# Minibinder mutations at the surface of a bacterial acetyltransferase

The target is a bacterial GCN5-related N-acetyltransferase.

Target sequence: MTYVREGRPEETAELTGLALRSKAHWGYDEAFMAACRDELTVTPDDMAHGRTVVAEQDGRILGFTTLAGEPPEGALAMMFVEPDAIGRGVGRLLFEHTVARARRSGFVRLTIDADPNAESFYTAMGAVRIGSTPSGSVPGRALPLLELGLVGRRAD

Starting minibinder sequence: MSLQEELQELLDIGDEIKKNLGKPIAEELLERYYKLVNEMRKKTKDQKLKHLLNYFAVGAERIVTRGKYLYYYRKSKNILLRWIKEKGIKVKVS

Folding the sequences together gives this model.
Amino acid sequence: MTYVREGRPEETAELTGLALRSKAHWGYDEAFMAACRDELTVTPDDMAHGRTVVAEQDGRILGFTTLAGEPPEGALAMMFVEPDAIGRGVGRLLFEHTVARARRSGFVRLTIDADPNAESFYTAMGAVRIGSTPSGSVPGRALPLLELGLVGRRAD
Amino acid sequence: MSLQEELQELLDIGDEIKKNLGKPIAEELLERYYKLVNEMRKKTKDQKLKHLLNYFAVGAERIVTRGKYLYYYRKSKNILLRWIKEKGIKVKVS
């Protein structure tokens, strides 16, 4: 059974490794991965205050998310799933848990700087592309900028 | 300007942006910030520094354009500061 729990401070190196494997799975070369390493590094600050949650099965972490910001507006700053867990519903489980947590915390909107390879996942989950944002890791590269509204869907 | 002086100026502009979020001057400071970053990137042959300058500039832009959450700015600044320390360059950090 896969369940979601808060990440632990001692797990930053494990989560960094997971993020790197997940990103590399899209086929990015070594130079591109080296450029992304700093942004993909999970820090103790990322683990504080329940910002990071992990999906765990049989003692193995299969993926994680990190929320950034303070209500009412924030970002889904990181979301990564182990390559061998892709297609098993782990991403949806993490996303839905994180959204529920964000709503309970008072967020009304989240932004997502999406890897192009993950954009379709986020739009399937209800996010909307609102533009582009510069990549922090690769000069001159722009990323899809997505938005997820957390309040007033059908009741608008 | 020396590399140390350029790095100090960049950090100082970032601090002024943070102090002035939501005010028109923050956008003017961001323009100065990007101008300095671009000049430094053209001058340096250090590929790691080129990367860190871009990362820090985008972090500062995000706090100006996306409001108050400091996550991207703080993360990028801390990584740049680590590189500065590793190179033995002395800067003042507020």
């Amino acid at each position: 059974m896969t369940y979601v729990r808060e990440g632990r401070p001692e797990e930053t190196a494990e989560l960094t490794g997971l993020a790197l494997r997940s990103k590399a799975h899209w086929g990015y070369d070594e130079a591109f991965m080296a450029a992304c390493r700093d942004e993909l590094t999970v820090t103790p600050d990322d683990m504080a205050h329940g910002r990071t949650v992990v999906a765990e099965q049989d003692g193995r972490i299969l993926g994680f998310t990190t929320l950034a910001g303070e209500p009412p507006e924030g970002a889904l700053a990181m979301m990564f799933v182990e390559p061998d867990a892709i297609g098993r519903g782990v991403g949806r489980l993490l996303f839905e848990h994180t959204v529920a947590r964000a709503r309970r915390s008072g967020f009304v909107r989240l932004t997502i700087d999406a890897d192009p390879n993950a954009e379709s996942f986020y739009t399937a989950m209800g996010a909307v592309r609102i533009g582009s944002t510069p990549s922090g890791s690769v000069p001159g590269r722009a990323l899809p900028l997505l938005e997820l509204g957390l309040v007033g869907r059908r009741a608008d | 300007m020396s590399l140390q002086e350029e790095l100090q100026e960049l950090l100082d502009i970032g601090d002024e942006i943070k102090k002035n979020l939501g005010k028109p001057i923050a956008e003017e400071l961001l323009e100065r910030y990007y101008k300095l970053v671009n000049e430094m990137r053209k001058k340096t042959k250090d590929q790691k520094l080129k990367h860190l300058l871009n990362y820090f500039a985008v972090g500062a832009e995000r706090i100006v354009t996306r409001g108050k959450y400091l996550y991207y700015y703080r993360k990028s600044k801390n990584i740049l500061l680590r590189w500065i320390k590793e190179k033995g360059i002395k800067v003042k950090v507020s």

All structures and binding effects described here are computed predictions, not laboratory measurements.

## The binder's third and fourth helices

Round 1 tests Y72M, which is predicted to be harmless but no improvement. On the binder's fourth helix, Tyr72 rests against target Ala75, whereas methionine only grazes target Glu39. Binder Tyr69 and His51 also give up some contacts. The aromatic ring at position 72 appears dispensable in this design, but the starting sequence remains the running best.

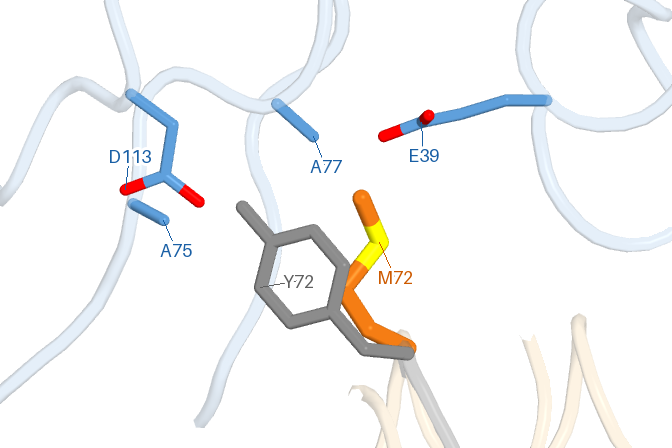
Y72M, with the old side chain in gray, the new one in orange, and target Glu39, Ala75, Ala77 and Asp113 in blue. Each close-up shows one of several predicted models, with close polar atoms joined by dashes; the text follows the consensus of the predictions, so the two can differ.

In round 2, N54H ranks better and is carried forward. Asn54, on the binder's third helix, hydrogen-bonds to the backbone of target Ser135 and Gly136 and lies against Pro139 in the same loop. Histidine keeps the Ser135 bond and packs against both Gly136 and Pro139, although binder His51 lets go of target Ser137. A flat ring that also forms hydrogen bonds may suit a loop offering exposed backbone beside a proline.

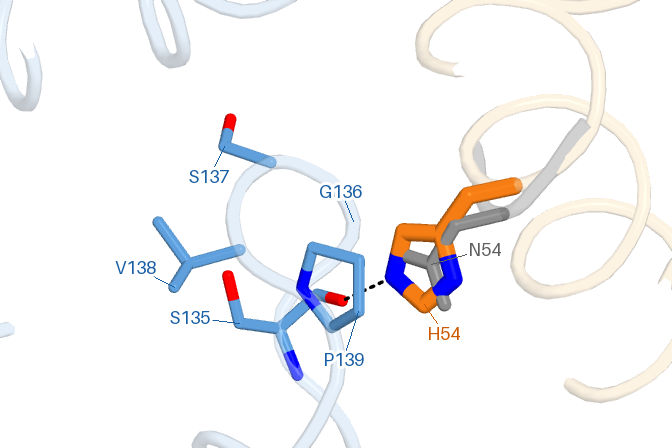
N54H beside the target loop from Ser135 to Pro139.

## The binder loop at position 69

Y69N, in round 3, gives a better predicted binder and joins the running best. Tyr69, in the loop between the binder's third and fourth helices, covers target Gly69, Gly74 and Ala75 and hydrogen-bonds to Thr111. Asparagine retains only the Gly69 contact. Elsewhere, binder His51 returns to target Ser137, while binder Val58 leaves target Ser135 and binder Arg62 loses a salt bridge to target Glu39. The contacts do not explain the gain, though asparagine may fit the binder's own loop more comfortably.

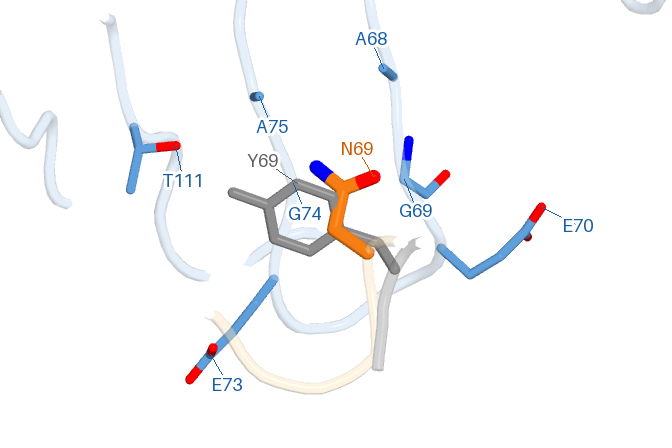
Y69N, with target residues including Gly69, Gly74, Ala75 and Thr111.

Round 4 introduces N69S, and the design ranks worse. Where binder Asn69 sits against target Gly69, the shorter serine only brushes Ala68 and Gly69. Binder Val58 gains packing on target Pro134 and Ser135, and binder Arg62 pairs with target Glu39 again, evidently without compensating. Being small and polar seems insufficient at position 69, and asparagine stays.

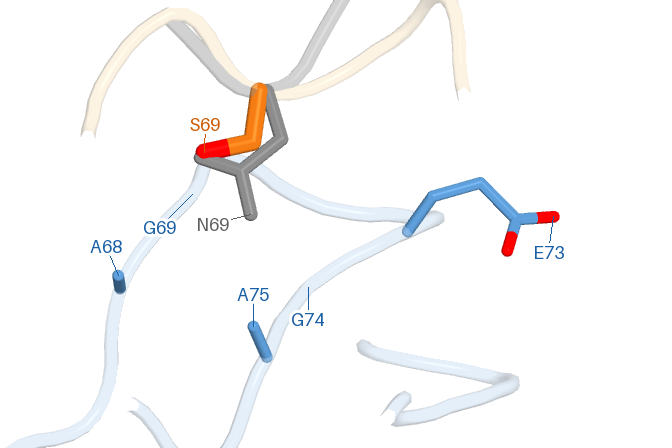
N69S near target Ala68, Gly69, Gly74 and Ala75.

The pair V58M/N69D in round 5 is predicted to be harmful and is dropped. On the binder's third helix, methionine adds target Pro134 to the Gly136 contact made by Val58. Aspartate at binder position 69 makes only glancing contact with target Gly69, Gly74 and Ala75, and binder Tyr72 comes away from target Ala75. A new negative charge could be unwelcome on this acidic surface, but neither mutation is tested alone.

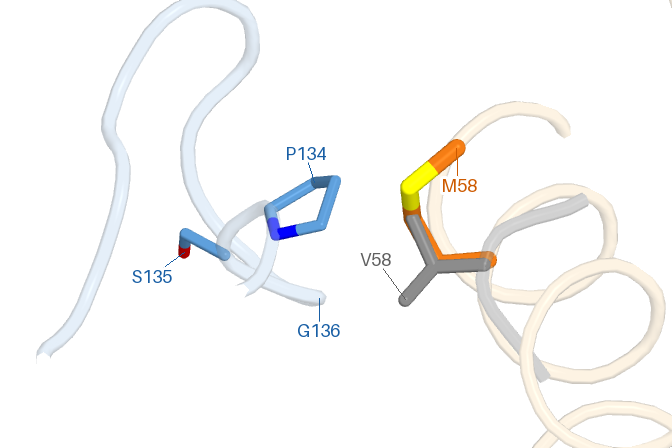
V58M beside target Pro134, Ser135 and Gly136.

## Around the target's Asp38 and Glu39

With H54S/I79Y, the design in round 6 ranks far worse. Binder His54 had engaged the target's Ser135–Pro139 loop, and binder Ile79, on the fourth helix, had rested against target Asp38. The variant has no reliable modelled placement, so its new contacts are unknown. Serine lacks the histidine's packing surface and tyrosine needs more room than isoleucine, so either could contribute. Neither is kept.

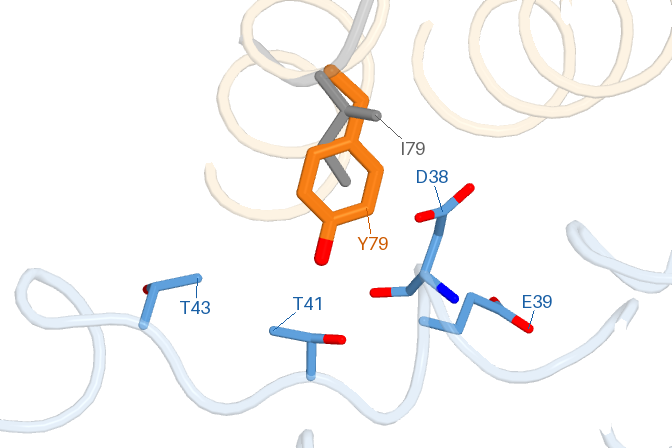
I79Y laid onto the earlier design's pose, with target Asp38, Glu39, Thr41 and Thr43.

Round 7 combines L52V/N69R and yields a much poorer predicted binder, which is set aside. Leucine and valine at position 52, on the binder's third helix, both merely skim target Asp38. Arginine at binder position 69 trades the contact with target Gly69 for a hydrogen bond to Thr111 and a salt bridge to Asp113. Meanwhile, binder Arg66 loses its own bridge to target Asp113 and packs against Leu145, and binder Arg62 loses its bond to the backbone of target Pro134. The added arginine may displace established partners, though a role for the valine cannot be excluded.

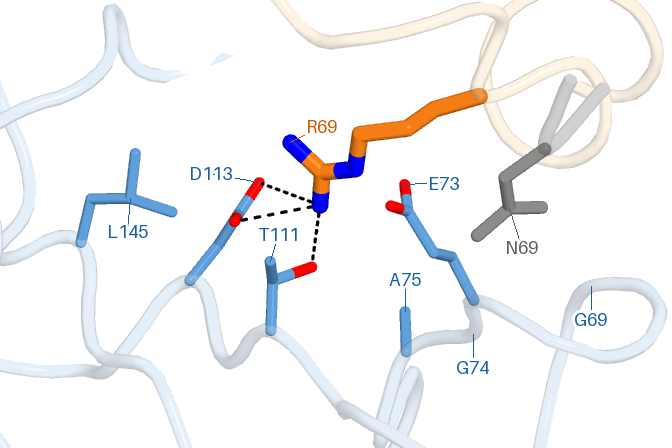
N69R, with target residues including Gly69, Thr111, Asp113 and Leu145.

In round 8, Y55F/N69S ranks worse and is discarded. On the binder's third helix, phenylalanine covers target Asp38, Glu39 and Gly136 just as Tyr55 does. Serine at binder position 69 again loosens the contact with target Gly69, and binder Tyr72 leaves target Ala75. Since N69S alone already lowers the ranking, this result says little about the value of the tyrosine hydroxyl.

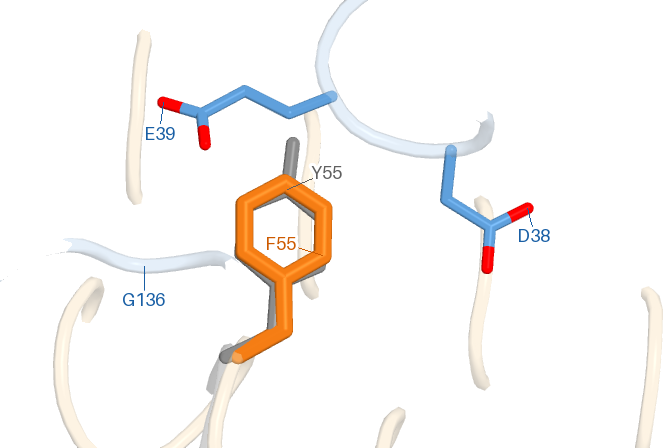
Y55F beside target Asp38, Glu39 and Gly136.

K75F, the mutation in round 9, is predicted to be very harmful. Lys75, on the binder's fourth helix, hydrogen-bonds to the backbone of target Glu39 and Thr41 and forms a salt bridge with Asp46. With phenylalanine, the complex cannot be modelled with confidence. The site seems to need a positively charged donor among these oxygen atoms, a role that a nonpolar ring cannot fill. Lysine is retained.

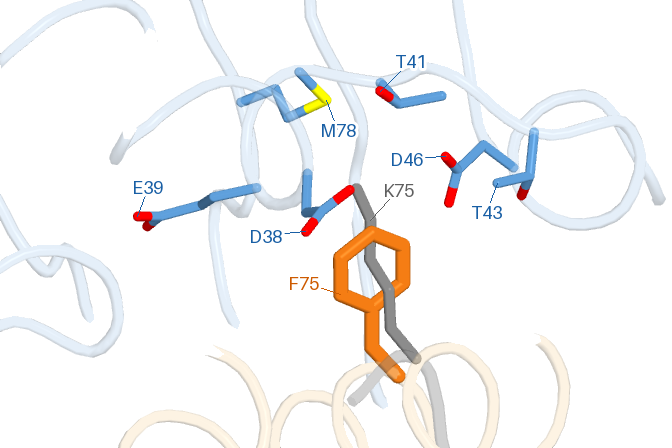
K75F, with target residues including Glu39, Thr41, Thr43 and Asp46.

## The target's Ser135 loop and the Asp113 and Asp46 sites

Round 10 applies the reversion H54N, which ranks worse. Binder Asn54 recovers the hydrogen bond to the backbone of target Gly136 and keeps the Ser135 bond and Pro139 contact, but loses histidine's packing on Gly136. The preference for histidine thus holds with either tyrosine or asparagine at binder position 69, suggesting that ring packing is worth more here than the extra hydrogen bond. His54 stays.

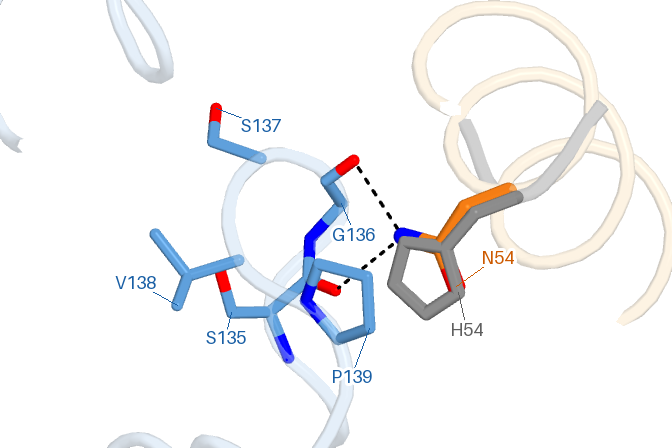
H54N with target Ser135, Gly136, Ser137, Val138 and Pro139.

R62H/K75Y makes a far poorer predicted binder in round 11 and is not adopted. Arg62, on the binder's third helix, had paired with target Asp113 and bonded to the Pro134 backbone, while binder Lys75 had engaged target Glu39, Thr41 and Asp46. No dependable arrangement emerges for the variant. Both mutations replace a long, charged side chain with a largely neutral ring. The result resembles that of K75F, but the share due to His62 is unknown.

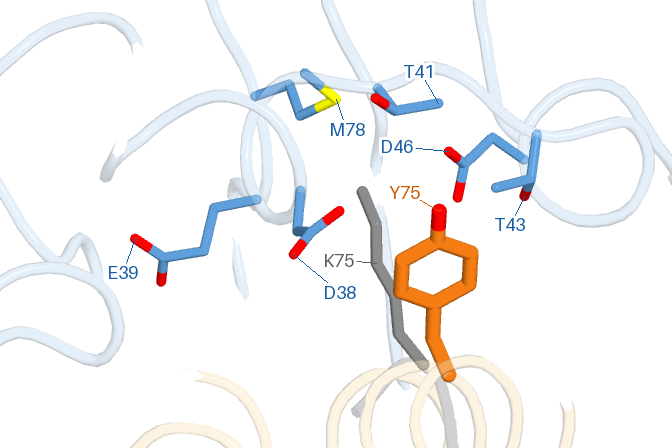
K75Y laid onto the earlier design's pose, with target residues including Glu39, Thr41 and Asp46.

For R62Y/K75R, in round 12, the ranking is worse, and the running best is unchanged. Arginine at binder position 75 preserves the lysine's interactions and adds a hydrogen bond to the backbone of target Asp38. Tyrosine at binder position 62 gives up the salt bridge and backbone bond, only grazing target Ala75, Thr111 and Asp113. Binder Val58 gains contact with target Pro134, while binder Tyr72 loses target Ala75. The missing charge at position 62 is a plausible cause, although the pair does not isolate it.

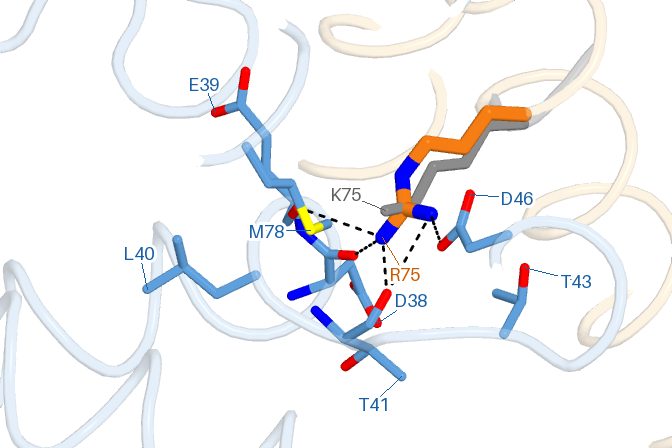
K75R, with target residues including Asp38, Glu39, Thr41 and Asp46.

Round 13 brings E61D/N69F, a combination predicted to be strongly harmful and therefore abandoned. Glu61, on the binder's third helix, had made only marginal contact with target Pro134, and binder Asn69 had rested on target Gly69. The variant's position is too uncertain to assign contacts. A large ring at position 69 may fit poorly, in line with the gain from Y69N, but aspartate also favors helices less than glutamate does and could share the blame.

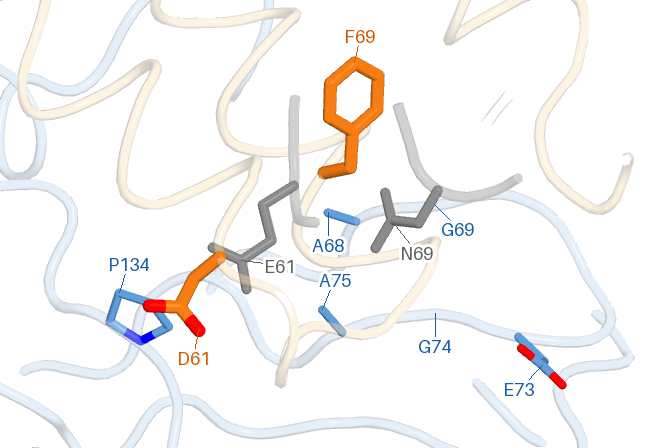
E61D/N69F laid onto the earlier design's pose, with target residues including Gly69, Gly74, Ala75 and Pro134.

## The target's acidic helices and neighboring strands

In round 14, K48M ranks worse and is left behind. Lys48, on the binder's third helix, forms a salt bridge with target Asp38, which methionine scarcely reaches. Binder His51 also loses its packing against target Ser137. These losses may contribute, but one substitution cannot show whether the cost comes from removing the charge or from introducing methionine.

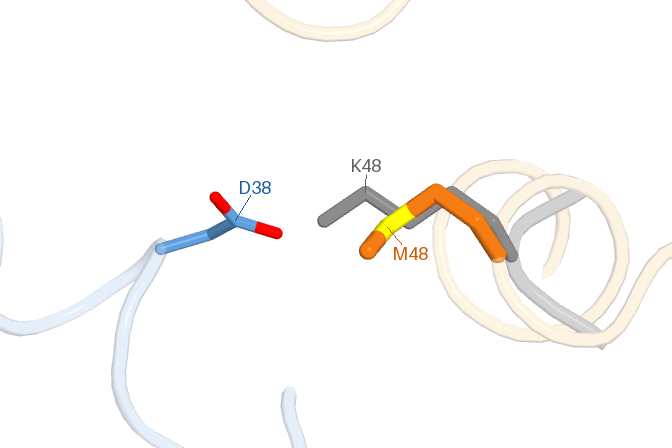
K48M beside target Asp38.

K48D/R62K, in round 15, is predicted to be helpful and becomes the running best. Aspartate at binder position 48 also gives up the bridge to target Asp38, while lysine at binder position 62 keeps the bridge to target Asp113 without the Pro134 backbone bond. Binder Leu52 now packs against target Asp38, and binder His54 extends across target Ser137 and Val138. Binder His51 loses its hydrogen bond to target Asp38 and its packing on Ser137. A slight resettling of the third helix could account for the gain, which cannot be credited to either mutation alone. The Lys48 salt bridge is evidently not essential in this combination.

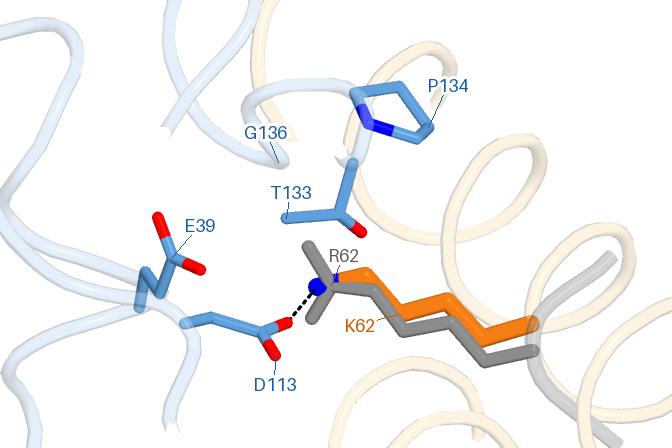
R62K, with target residues including Glu39, Asp113, Thr133 and Pro134.

Round 16 tries Y71R, and the design ranks far worse. Tyr71, on the binder's fourth helix, hydrogen-bonds to target Asp46 and packs against that residue and against Ala68 and Ala77 on the strands. The arginine variant finds no convincing placement. Although arginine could in principle pair with an aspartate, the site probably needs a rigid ring over the small alanine side chains. Tyrosine is kept.

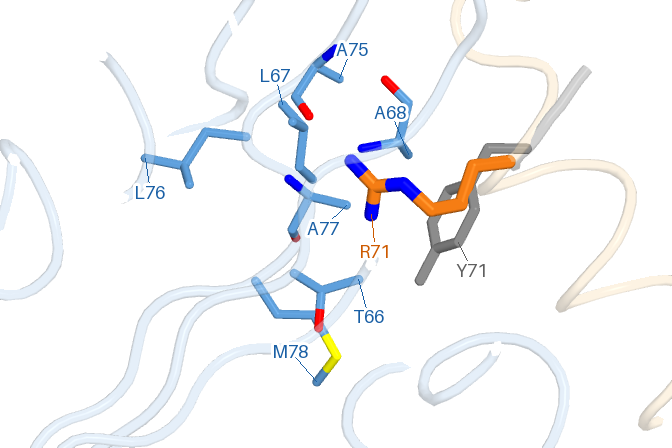
Y71R laid onto the earlier design's pose, with target residues including Thr66, Ala68, Ala77 and Met78.

I79F, in round 17, is predicted to be harmless, ranking about level with the running best, which stays in place. Binder Ile79 contacts target Asp38 and Thr43, whereas phenylalanine contacts Asp38 and Thr41. Binder His51, Leu52 and His54 lose packing on target Ala35, Asp38 and Ser137, respectively. Position 79 seems to accept a ring without benefiting, which suggests that bulk there is not enough to explain the H54S/I79Y result.

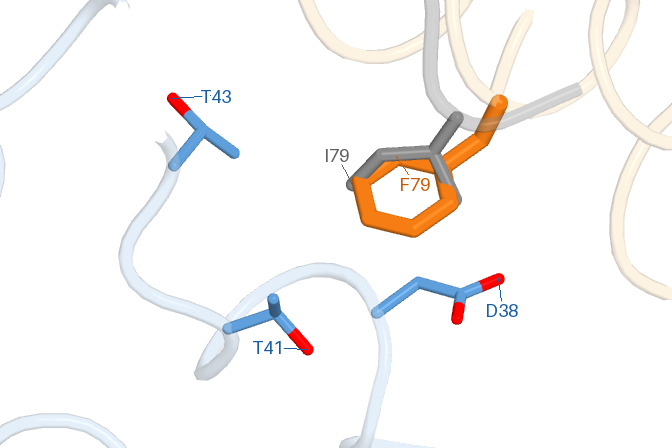
I79F with target Asp38, Thr41 and Thr43.

## The assembled interface

The overall best design comes from round 15 and carries K48D/N54H/R62K/Y69N. It ranks far better than the starting sequence, and its interface is predicted with confidence.

Final minibinder sequence: MSLQEELQELLDIGDEIKKNLGKPIAEELLERYYKLVNEMRKKTKDQDLKHLLHYFAVGAEKIVTRGKNLYYYRKSKNILLRWIKEKGIKVKVS

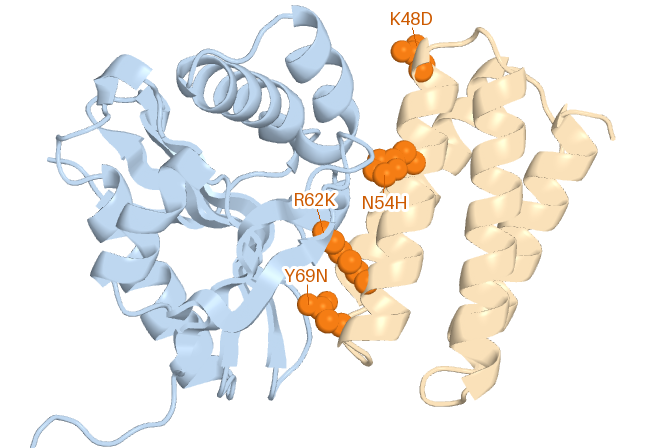
The whole final complex, with the target in pale blue, the binder in pale orange, and side chains that differ from the start as orange spheres.

## What the target wants from a binder

The predictions favor positive charges placed at specific acidic sites. Binder Lys75 serves target Asp46 and the backbone of Glu39 and Thr41; arginine makes similar contacts but is tested only in a pair that ranks worse. Binder Lys62 and Arg66 share target Asp113. Binder Arg74 also pairs with target Asp45, though it lies near the like charge of target Arg51 and is never varied.

Rings capable of hydrogen bonding are favored at two places: binder Tyr71 over target Ala68, Ala77 and Asp46, and binder His54 along the target's Ser135–Pro139 loop. Binder Tyr55 and Val58 add packing around target Gly136. At binder position 69, compact, neutral asparagine ranks above both tyrosine and serine, while positions 72 and 79 tolerate methionine and phenylalanine, respectively. Aspartate at binder position 48 is supported only together with Lys62.

The predictions argue against aromatic residues at binder position 75, arginine at 71, asparagine at 54 and methionine at 48. More tentatively, they discourage removing the charge at 62 or placing a charged or bulky residue at 69. Additional contacts do not by themselves make a better predicted binder, particularly when they displace existing ones.